Designing an antibody Fv against an AraC-type domain

The surface this antibody covers on the AraC-type arabinose-binding/dimerisation domain-containing protein of Dichelobacter nodosus combines a leucine- and glycine-rich stretch near the N-terminus with neighbouring strands and polar loops. Every structure and binding change below is a computer's prediction, and none comes from an experiment.

Target sequence: MQHYALDPNALLGGILAEDETQQIVQLALQKGNEIPPYCANAVILLIVFNGRAEIITQQEKYTAAQYDIIRLAANERHRISALEDNTLILAVKQFVAA

Starting Fv: VH: QVQLVQSGAEVKKPGSSVKVSCKASGGSVKNYIDSWVRQAPGQGLEWMGWIFPRIDIINYAQKFQGRVIITADESSNTAYMELNSLKSEDTAVYYCAKSYALNRRYLSRDLSGELAIWGQGTMVTVSS VL: DIVLTQTPLSLPVSLGDQASISCRSSQSLDDEKGNSVLHWYLQKPGQSPKLLIYKTSTRASGVPDRFSGSGSGTDFTLKISRVEAEDLGVYFCSQVTHNLSTTFGAGTKLELK

Co-folded model of the target and the binder:
Amino acid sequence: MQHYALDPNALLGGILAEDETQQIVQLALQKGNEIPPYCANAVILLIVFNGRAEIITQQEKYTAAQYDIIRLAANERHRISALEDNTLILAVKQFVAA
Amino acid sequence: QVQLVQSGAEVKKPGSSVKVSCKASGGSVKNYIDSWVRQAPGQGLEWMGWIFPRIDIINYAQKFQGRVIITADESSNTAYMELNSLKSEDTAVYYCAKSYALNRRYLSRDLSGELAIWGQGTMVTVSS
Amino acid sequence: DIVLTQTPLSLPVSLGDQASISCRSSQSLDDEKGNSVLHWYLQKPGQSPKLLIYKTSTRASGVPDRFSGSGSGTDFTLKISRVEAEDLGVYFCSQVTHNLSTTFGAGTKLELK
Repeated sequence: MQHYALDPNALLGGILAEDETQQIVQLALQKGNEIPPYCANAVILLIVFNGRAEIITQQEKYTAAQYDIIRLAANERHRISALEDNTLILAVKQFVAA
Repeated sequence: QVQLVQSGAEVKKPGSSVKVSCKASGGSVKNYIDSWVRQAPGQGLEWMGWIFPRIDIINYAQKFQGRVIITADESSNTAYMELNSLKSEDTAVYYCAKSYALNRRYLSRDLSGELAIWGQGTMVTVSS
Repeated sequence: DIVLTQTPLSLPVSLGDQASISCRSSQSLDDEKGNSVLHWYLQKPGQSPKLLIYKTSTRASGVPDRFSGSGSGTDFTLKISRVEAEDLGVYFCSQVTHNLSTTFGAGTKLELK
């Protein structure tokens, strides 16, 4: 069993876990911080624990708030913009097996 | 011991773009924030933006929003700054600089953002 | 936006003089824990800026102890106890906001009389 704790006082964030099947990332963003356009061969869950962020894909734009869960399909290009200070997001990438 | 070497001077016409590179050597650079600062002739320092390459977070100064693109290539230890739609007032020396972001398992709590390591600068001249 | 105002803009000195440079912020630079974070850089003629002092009072590696920094809130000072020829150049103060945006002062040129 591996155990991780989110740190609501962290800046920027980091990779909590990574292996061949998954990557788990904490994003700790301040207002105006962004994730530039990105995609991966992975289904991505974005779980907002605090703050607000705008999630923008080629098809739509959604303002995610505390306790929202966003599911991005494999290879779905997206960017993220923090709308508030102390926006805490857990990003879970589940890589698509070959 | 990290050293930053930037690409050479460039002369550009108004309306064009420039992309300056900043290659790091002498150690791992994954835990640094890559910042870009410019200095027009006879003027002070002006922050342009940064990238944290470990998780691809960016932050741009509002003045450059929409014109600047900052990227990093982990495999070559190289950061890039691209400035589009150049004007004569963009004539400046462009510096890359690094601040240390992380020395713990997954998160930095003590970021103070000081620019500890600087490149040599790249002169970009924009003239008709 | 935070504005850093440096005074004086030019500081003529003789070698061996004591020098003092002021940086004033338009807003308090104290964090929630009461710490004040301001950085100082020296740019010698024809060179890149170089970190001199960070977190208000901590000298960067290799910086002589004749340099000292102090201050809190909105008022910060860099002092040089005995100016040497290698200290000549432009001094910039800098602060970093909570979203890690950076602001610089306009610079203070330390030059010989």

Binder residues carry the prefix VH or VL and are numbered sequentially along each chain, not by an antibody scheme. Unprefixed residues belong to the target. Each round is compared with the working design, the best so far, which changes only when new mutations are carried forward.

Round 1. Problem: What happens with VH Tyr106→Ser in CDR-H3 and VL Leu100→Ile in CDR-L3? Solution: The predicted interface holds level, and the starting design stays. VH Tyr106 packs against Leu16 and forms a backbone hydrogen bond with Gly14, whereas the small serine makes no lasting contact. VL Ile100 meets Leu12 as leucine does, and VH Arg109 picks up Asn9. The tyrosine's contacts appear dispensable here.

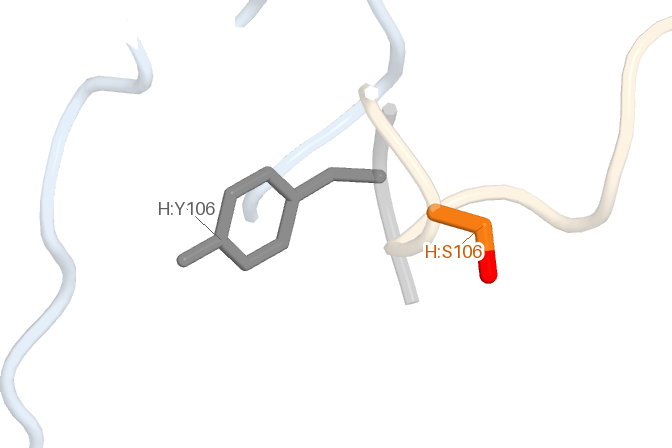
VH Tyr106→Ser is shown with the old binder laid onto the new pose and no target residue near enough to draw; close-ups colour old side chains gray, new ones orange and target residues blue. The close-ups each come from a single predicted structure, whose polar contacts are dashed; the description keeps to bonds found in a majority of the models.

Round 2. Problem: How does the design fare with VH Arg105→Val in CDR-H3 and VL Asn99→Glu in CDR-L3? Solution: The predicted loss is large, and the model cannot place the binder reliably. VH Arg105 has no stable contact to lose. VL Asn99, however, lies against Gln30 and hydrogen-bonds to the Lys31 backbone and, through its own backbone, to Asn33. A longer, charged side chain may fit this turn poorly, though without a trustworthy structure that is conjecture.

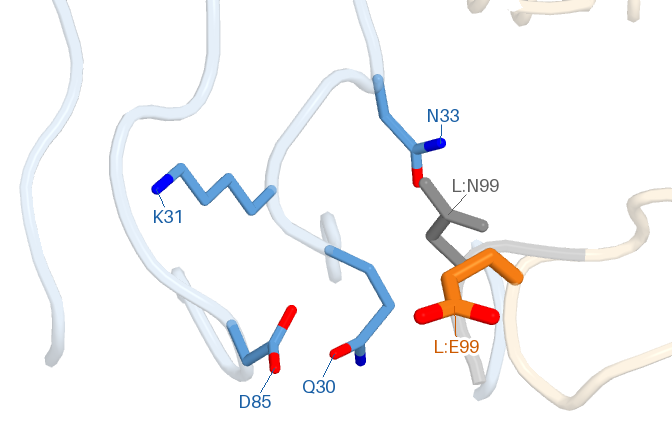
VL Asn99→Glu is shown with Gln30, Lys31, Asn33 and Asp85.

Round 3. Problem: What follows from VH Tyr106→Gln together with VL His98→Asp in CDR-L3? Solution: The pair scores below the working design. VH Gln106 gives up Gly14 and Leu16 and only grazes Gly13. VL His98 packs against Asp85 and hydrogen-bonds to it, while aspartate merely brushes Gln30. Since serine was tolerated at VH 106, repulsion between the aspartates is the likelier cause.

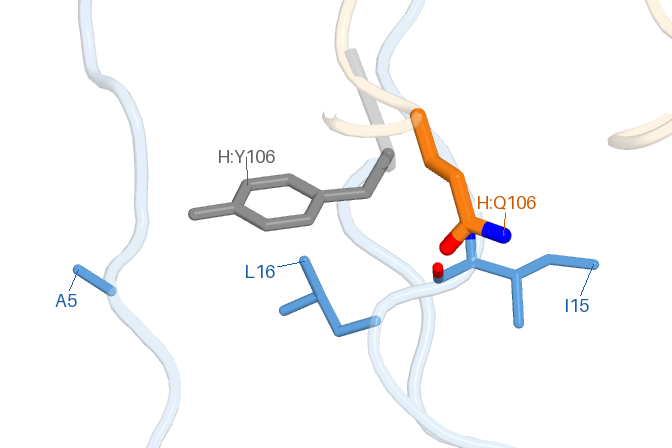
VH Tyr106→Gln is shown with Ala5, Ile15 and Leu16.

Round 4. Problem: Do VH Arg109→Ser in CDR-H3 and VL Leu100→Phe change the picture? Solution: The calculation has no real preference, so neither is kept. The salt bridge from VH Arg109 to Asp7 disappears, leaving serine just within reach of Leu11. The larger VL Phe100 covers Leu11 as well as Leu12. Either both changes matter little, or the added packing offsets the lost charge pair.

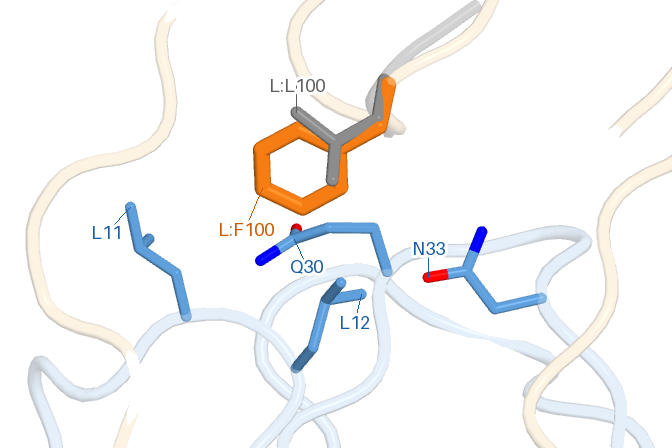
VL Leu100→Phe is shown with Leu11, Leu12, Gln30 and Asn33.

Round 5. Problem: What do VH Asp56→Tyr and VH Ile57→Leu, neighbours in CDR-H2, do? Solution: The modelled interface deteriorates sharply. VH Asp56 skims Glu34, Ile35 and Pro36, whereas tyrosine packs against Tyr38. VH Ile57 nestles among Leu12, Leu29, Asn33 and Ile35; leucine keeps these and adds Glu34. The contacts alone do not explain the loss. Tyrosine's bulk or leucine's different branching may strain the fit.

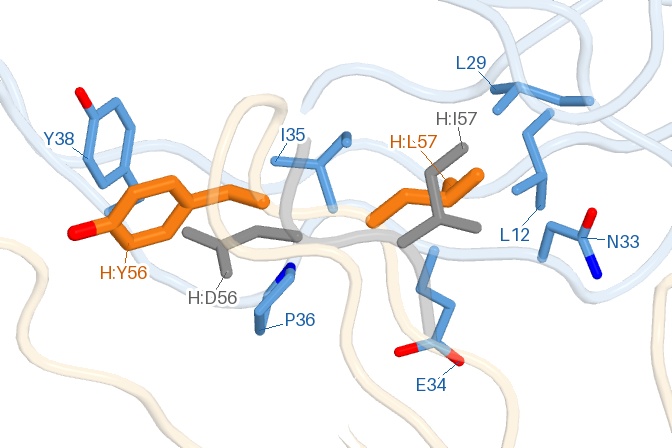
VH Ile57→Leu and VH Asp56→Tyr are shown with Leu12, Leu29, Asn33, Glu34, Ile35, Pro36 and Tyr38.

Round 6. Problem: What comes of VH Arg109→Pro with VL Asn99→Lys? Solution: They are expected to hurt badly, and no dependable complex emerges. The mutations replace the salt-bridge partner of Asp7 and the asparagine lying along Gln30, Lys31 and Asn33. Proline could distort CDR-H3, but long side chains of either charge at VL 99 have now accompanied the same result, which casts suspicion on that position.

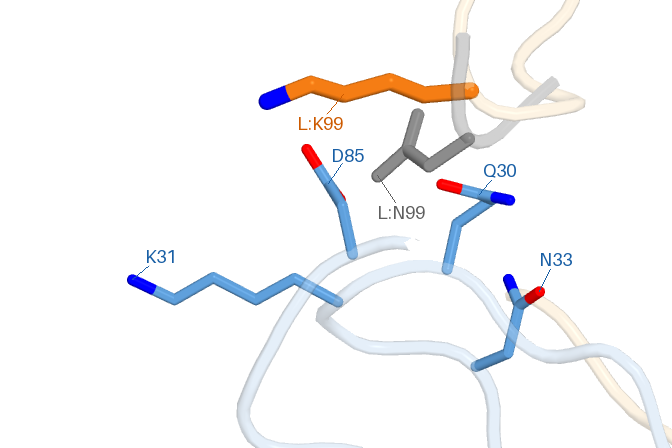
VL Asn99→Lys is shown with Gln30, Lys31, Asn33 and Asp85.

Round 7. Problem: How do VH Leu107→Ile in CDR-H3 and VL His98→Arg compare with the working design? Solution: They bring a predicted gain, and both are carried forward. VL Arg98 turns histidine's hydrogen bond with Asp85 into a salt bridge and hydrogen-bonds to Gln30 and Asn86. VH Ile107 keeps Gly13 but releases Asp7 and Gln26. Nearby, VH Tyr106 gains Gln26 and a hydrogen bond to the Ala5 backbone, and VH Arg109 reaches Asn9. Charge pairing is a plausible cause, but the CDR-H3 rearrangement may contribute.

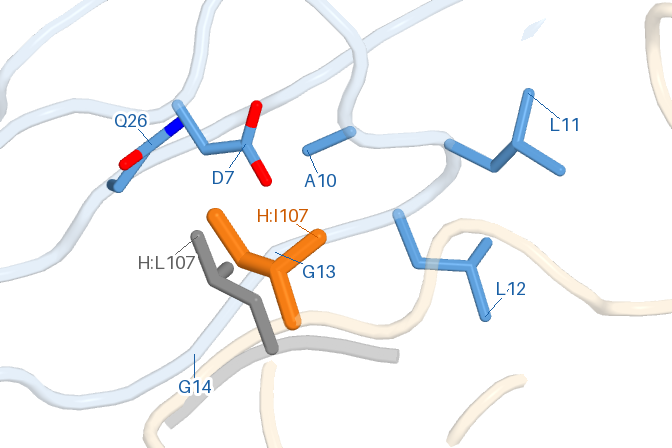
VH Leu107→Ile is shown with Asp7, Ala10, Leu11, Leu12, Gly13, Gly14 and Gln26.

Round 8. Problem: What is the effect of VH Ile58→Val in CDR-H2 plus VH Tyr106→Leu? Solution: The prediction hardly moves, and the working design stands. VH Val58 preserves the backbone hydrogen bond with Glu34 and the packing against Glu34 and Pro36. VH Leu106 trades Ala5 and Asp7 for Ala10 and Gly13. Elsewhere, framework residue VH Gln65 gains a hydrogen bond to Glu34, while VH Arg109 loses its salt bridge. Such exchanges may roughly cancel.

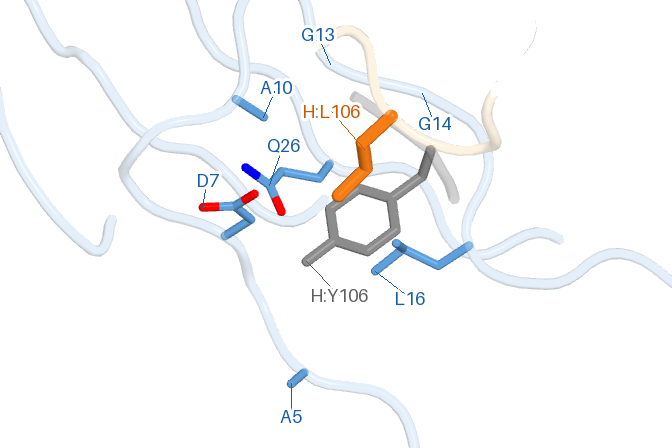
VH Tyr106→Leu is shown with Ala5, Asp7, Ala10, Gly13, Gly14, Leu16 and Gln26.

Round 9. Problem: Where do VH Trp50→Thr in CDR-H2 and VH Ser108→Ile in CDR-H3 lead? Solution: The calculation disfavors them. VH Trp50 rests against Leu12, which threonine no longer reaches. VH Ile108 retains serine's backbone hydrogen bond with Leu11 and adds packing against Leu11 and Leu12, but VH Ile58, VH Tyr106 and VH Arg109 all shed contacts. Removing the broad ring probably leaves Leu12 less well enclosed, although the isoleucine could share the blame.

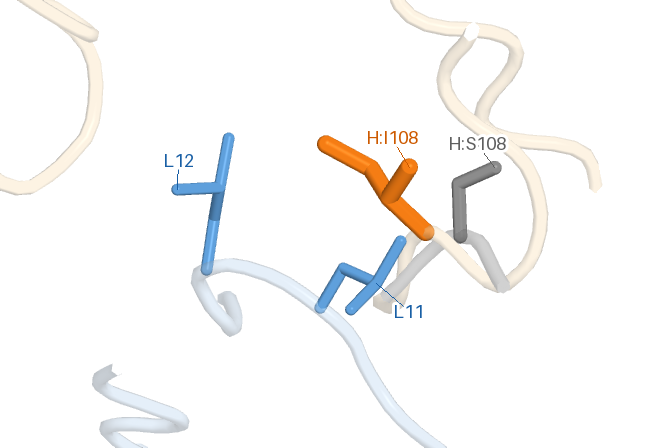
VH Ser108→Ile is shown with Leu11 and Leu12.

Round 10. Problem: What about VH Ile55→Leu and VH Ile58→Val, both in CDR-H2? Solution: The modelled interface improves, and both join the working design. VH Leu55 still covers Gly13 and Gly14 and now extends to Leu27. VH Val58 keeps isoleucine's contacts, and VH Gln65 again hydrogen-bonds to Glu34. Valine brought no net benefit in round 8, so leucine, branching farther from the backbone, may be the main contributor.

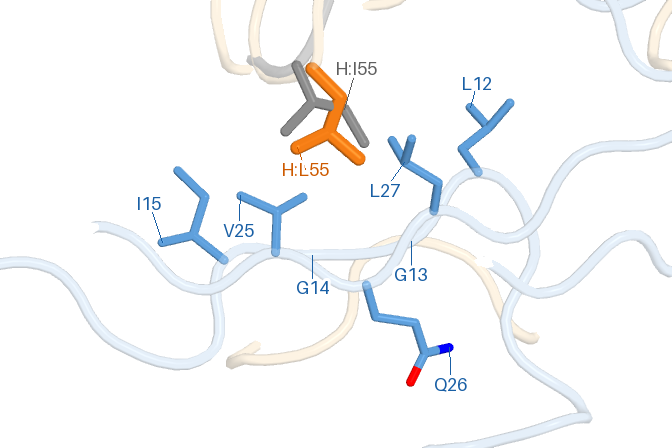
VH Ile55→Leu is shown with Leu12, Gly13, Gly14, Ile15, Val25, Gln26 and Leu27.

Round 11. Problem: How does the calculation receive VH Ile57→Asn with VH Tyr106→Met? Solution: This variant scores far below the working design. VH Asn57 holds only Ile35, abandoning Leu12, Leu29 and Asn33. VH Met106 loses the Ala5 hydrogen bond but packs against Asp7 and Leu16. A new hydrogen bond from VH Asn59 to Asn33 does not compensate. Because VH 106 has tolerated quite different residues, the polar amide in a largely hydrophobic patch is the chief suspect.

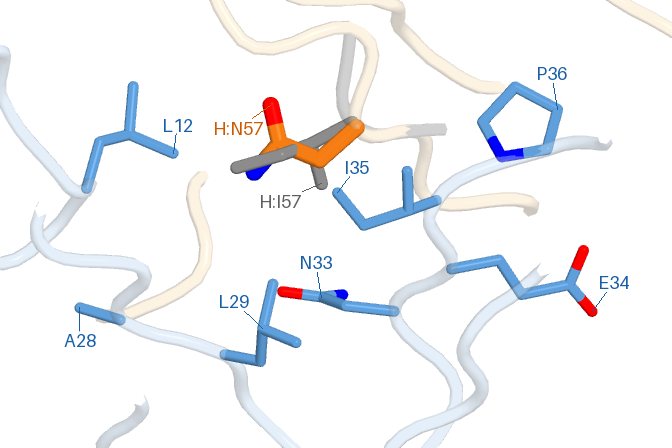
VH Ile57→Asn is shown with Leu12, Ala28, Leu29, Asn33, Glu34, Ile35 and Pro36.

Round 12. Problem: What results from the reversion VH Leu55→Ile combined with VH Asp56→Tyr? Solution: A loss is predicted. VH Ile55 keeps Gly13 but lets go of Gly14 and Leu27. Where VH Asp56 packs against Pro36, tyrosine only skims Glu34, Ile35 and Pro36. This fits a preference for leucine at VH 55, but tyrosine also featured in the round 5 loss, so either could be responsible.

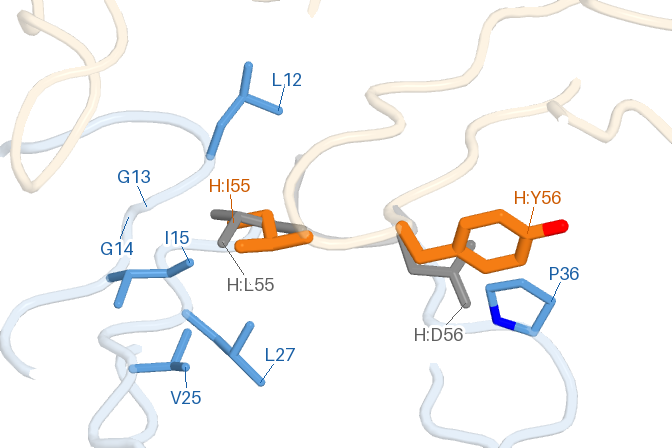
VH Leu55→Ile and VH Asp56→Tyr are shown with Leu12, Gly13, Gly14, Ile15, Val25, Leu27 and Pro36.

Round 13. Problem: What happens when VH Phe52→Tyr in CDR-H2 accompanies VL Leu100→Thr? Solution: The variant scores about even and is set aside. VH Tyr52 keeps an aromatic ring against Leu12. VL Thr100 exchanges Leu12 packing for a hydrogen bond to Asn33, while VL Asn99 loses its hold on Gln30, Lys31 and Asn33. The asparagine's bonds therefore seem replaceable, and their loss alone is unlikely to explain rounds 2 and 6.

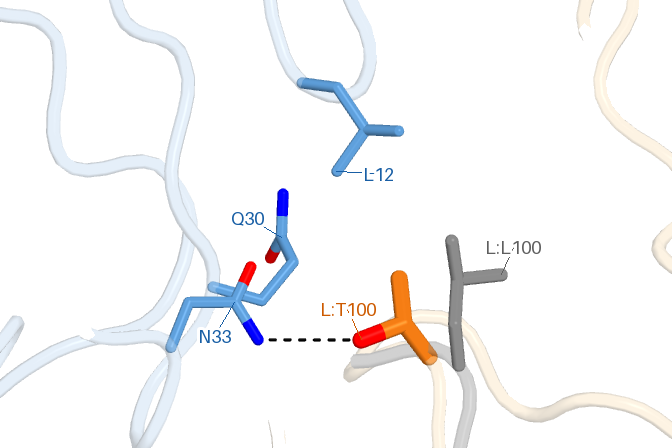
VL Leu100→Thr is shown with Leu12, Gln30 and Asn33.

Round 14. Problem: How do VH Asp56→Asn and VH Gly113→Phe, the latter in CDR-H3, fare? Solution: Together they are expected to help, and the working design takes both. VH Asn56 packs against Pro36 just as aspartate does. VH Phe113 only brushes Leu12, where glycine makes no lasting contact, and VH Ile57 loses Asn33. These contacts do little to explain the gain. Removing a negative charge near Glu34 might help, or the ring might steady CDR-H3.

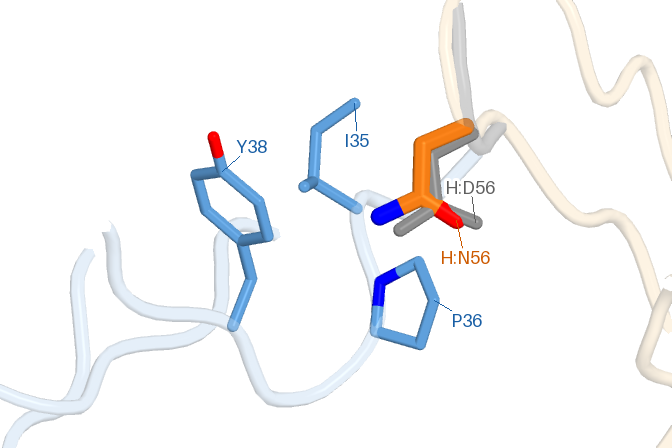
VH Asp56→Asn is shown with Ile35, Pro36 and Tyr38.

Round 15. Problem: What do VH Arg105→Gly and VH Arg109→Pro do to the design? Solution: The calculation finds little difference, and the arginines stay. By now VH Arg105 packs against Tyr4 and forms a backbone hydrogen bond with Ile15, while VH Arg109 engages Asp7 and Asn9. Neither replacement keeps a stable contact. These charged, probably exposed side chains seem to contribute little, which strengthens the case against the VL 99 mutations in rounds 2 and 6.

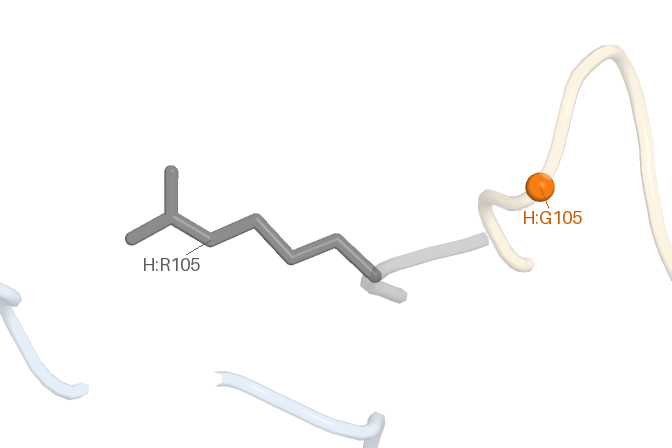
VH Arg105→Gly is shown with the old binder laid onto the new pose and no target residue near enough to draw.

Round 16. Problem: What follows from VH Ser108→Asn and VL Asn99→Thr? Solution: The modelled interface is essentially as good as before, and neither is adopted. VH Asn108 loses serine's glancing contact with Leu11. VL Thr99 gives up Gln30 and Lys31 but keeps the backbone hydrogen bond to Asn33. Unlike glutamate and lysine, threonine is compact and neutral, which may be what this turn requires.

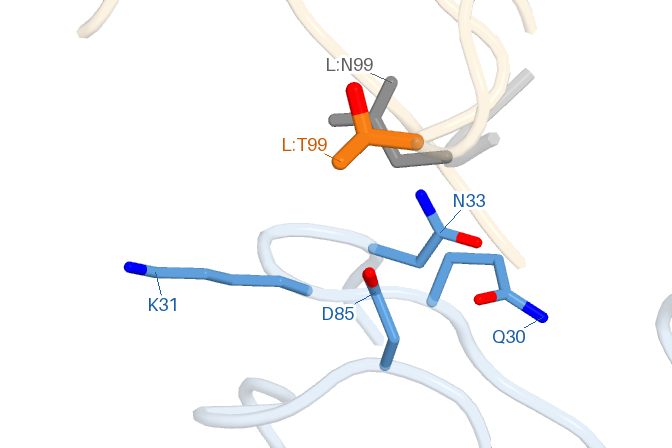
VL Asn99→Thr is shown with Gln30, Lys31, Asn33 and Asp85.

Round 17. Problem: What is the verdict on VH Ile57→Ser with VH Arg109→Ser? Solution: The pair is strongly disfavored by the calculation. Isoleucine's packing against Leu12, Leu29 and Ile35 dwindles to faint contact with Leu29, Glu34 and Ile35. VH Ser109 leaves Asp7 and Asn9, and VH Ile107 loses Leu11 and Gly13. The same serine at VH 109 was tolerated in round 4, so the underfilled hydrophobic patch at VH 57 probably accounts for the loss.

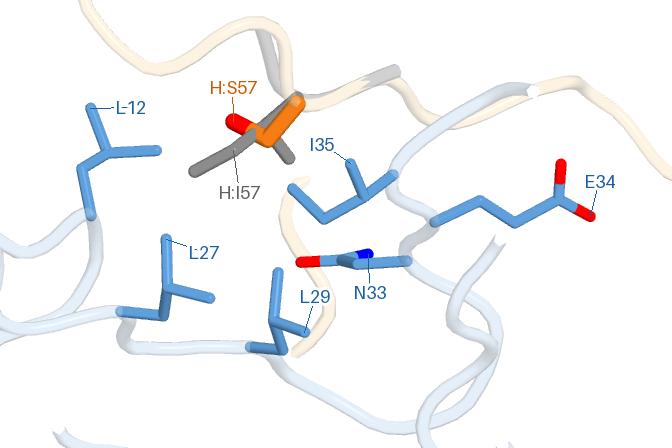
VH Ile57→Ser is shown with Leu12, Leu27, Leu29, Asn33, Glu34 and Ile35.

Round 18. Problem: How do VH Ile107→Gly and VL Arg98→Gln compare? Solution: The prediction is close to a tie, so the working design stays. VH Ile107 packs against Leu11 and Leu12 and forms a backbone hydrogen bond with Gly13; glycine barely reaches this stretch, though VH Leu111 takes up Leu11. VL Gln98 loses the salt bridge but still lies against Asp85 and hydrogen-bonds to Gln30. A long hydrogen-bond donor may suffice here, even without charge.

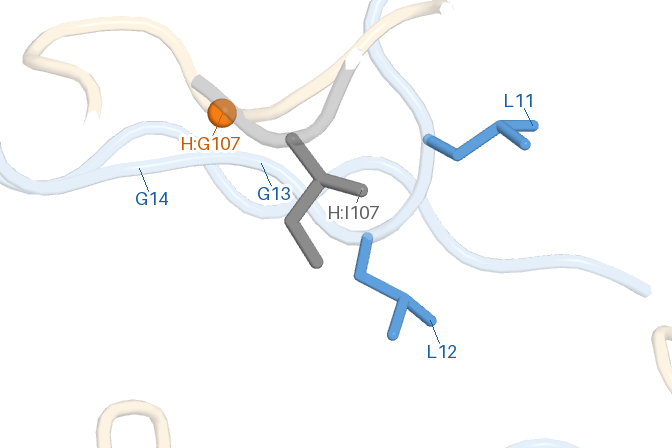
VH Ile107→Gly is shown with Leu11, Leu12, Gly13 and Gly14.

The best design is the one from round 14. It carries VH Ile55→Leu, VH Asp56→Asn, VH Ile58→Val, VH Leu107→Ile, VH Gly113→Phe and VL His98→Arg, and it scores far above the start, with a confidently modelled interface.

Final Fv: VH: QVQLVQSGAEVKKPGSSVKVSCKASGGSVKNYIDSWVRQAPGQGLEWMGWIFPRLNIVNYAQKFQGRVIITADESSNTAYMELNSLKSEDTAVYYCAKSYALNRRYISRDLSFELAIWGQGTMVTVSS VL: DIVLTQTPLSLPVSLGDQASISCRSSQSLDDEKGNSVLHWYLQKPGQSPKLLIYKTSTRASGVPDRFSGSGSGTDFTLKISRVEAEDLGVYFCSQVTRNLSTTFGAGTKLELK

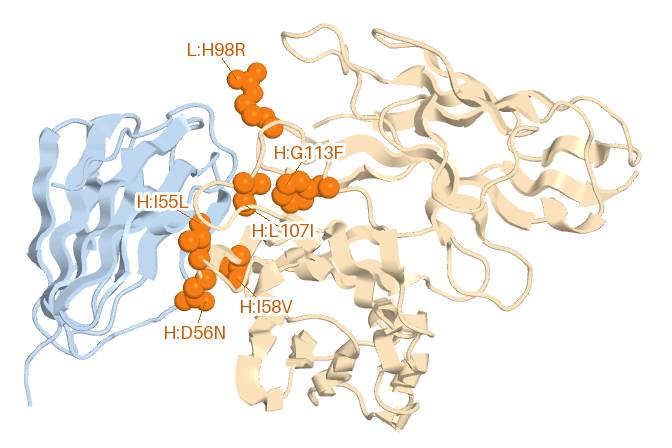
The final complex shows the target in pale blue, the binder in pale orange and the side chains that differ from the start as orange spheres.

What, then, does this target want? The predictions favor a hydrophobic enclosure for Leu12, including aromatic rings at VH 50 and VH 52 and, above all, isoleucine at VH 57, which also meets Leu29 and Ile35. They favor leucine at VH 55 over Gly13 and Gly14, and a branched hydrophobe at VH 58, whose backbone pairs with Glu34. Asparagine at VH 56 and phenylalanine at VH 113 are favored as a pair. On the light chain, they favor a hydrogen-bond donor such as arginine at VL 98, facing Asp85, and a compact neutral residue at VL 99. VH 105 to 109 and VL 100 touch the target but appear more forgiving.

The calculation disfavors designs with polar residues or even leucine at VH 57, tyrosine at VH 56, threonine at VH 50, aspartate at VL 98, or long charged side chains at VL 99. Since every mutation was tested with a partner, each of these preferences remains an inference.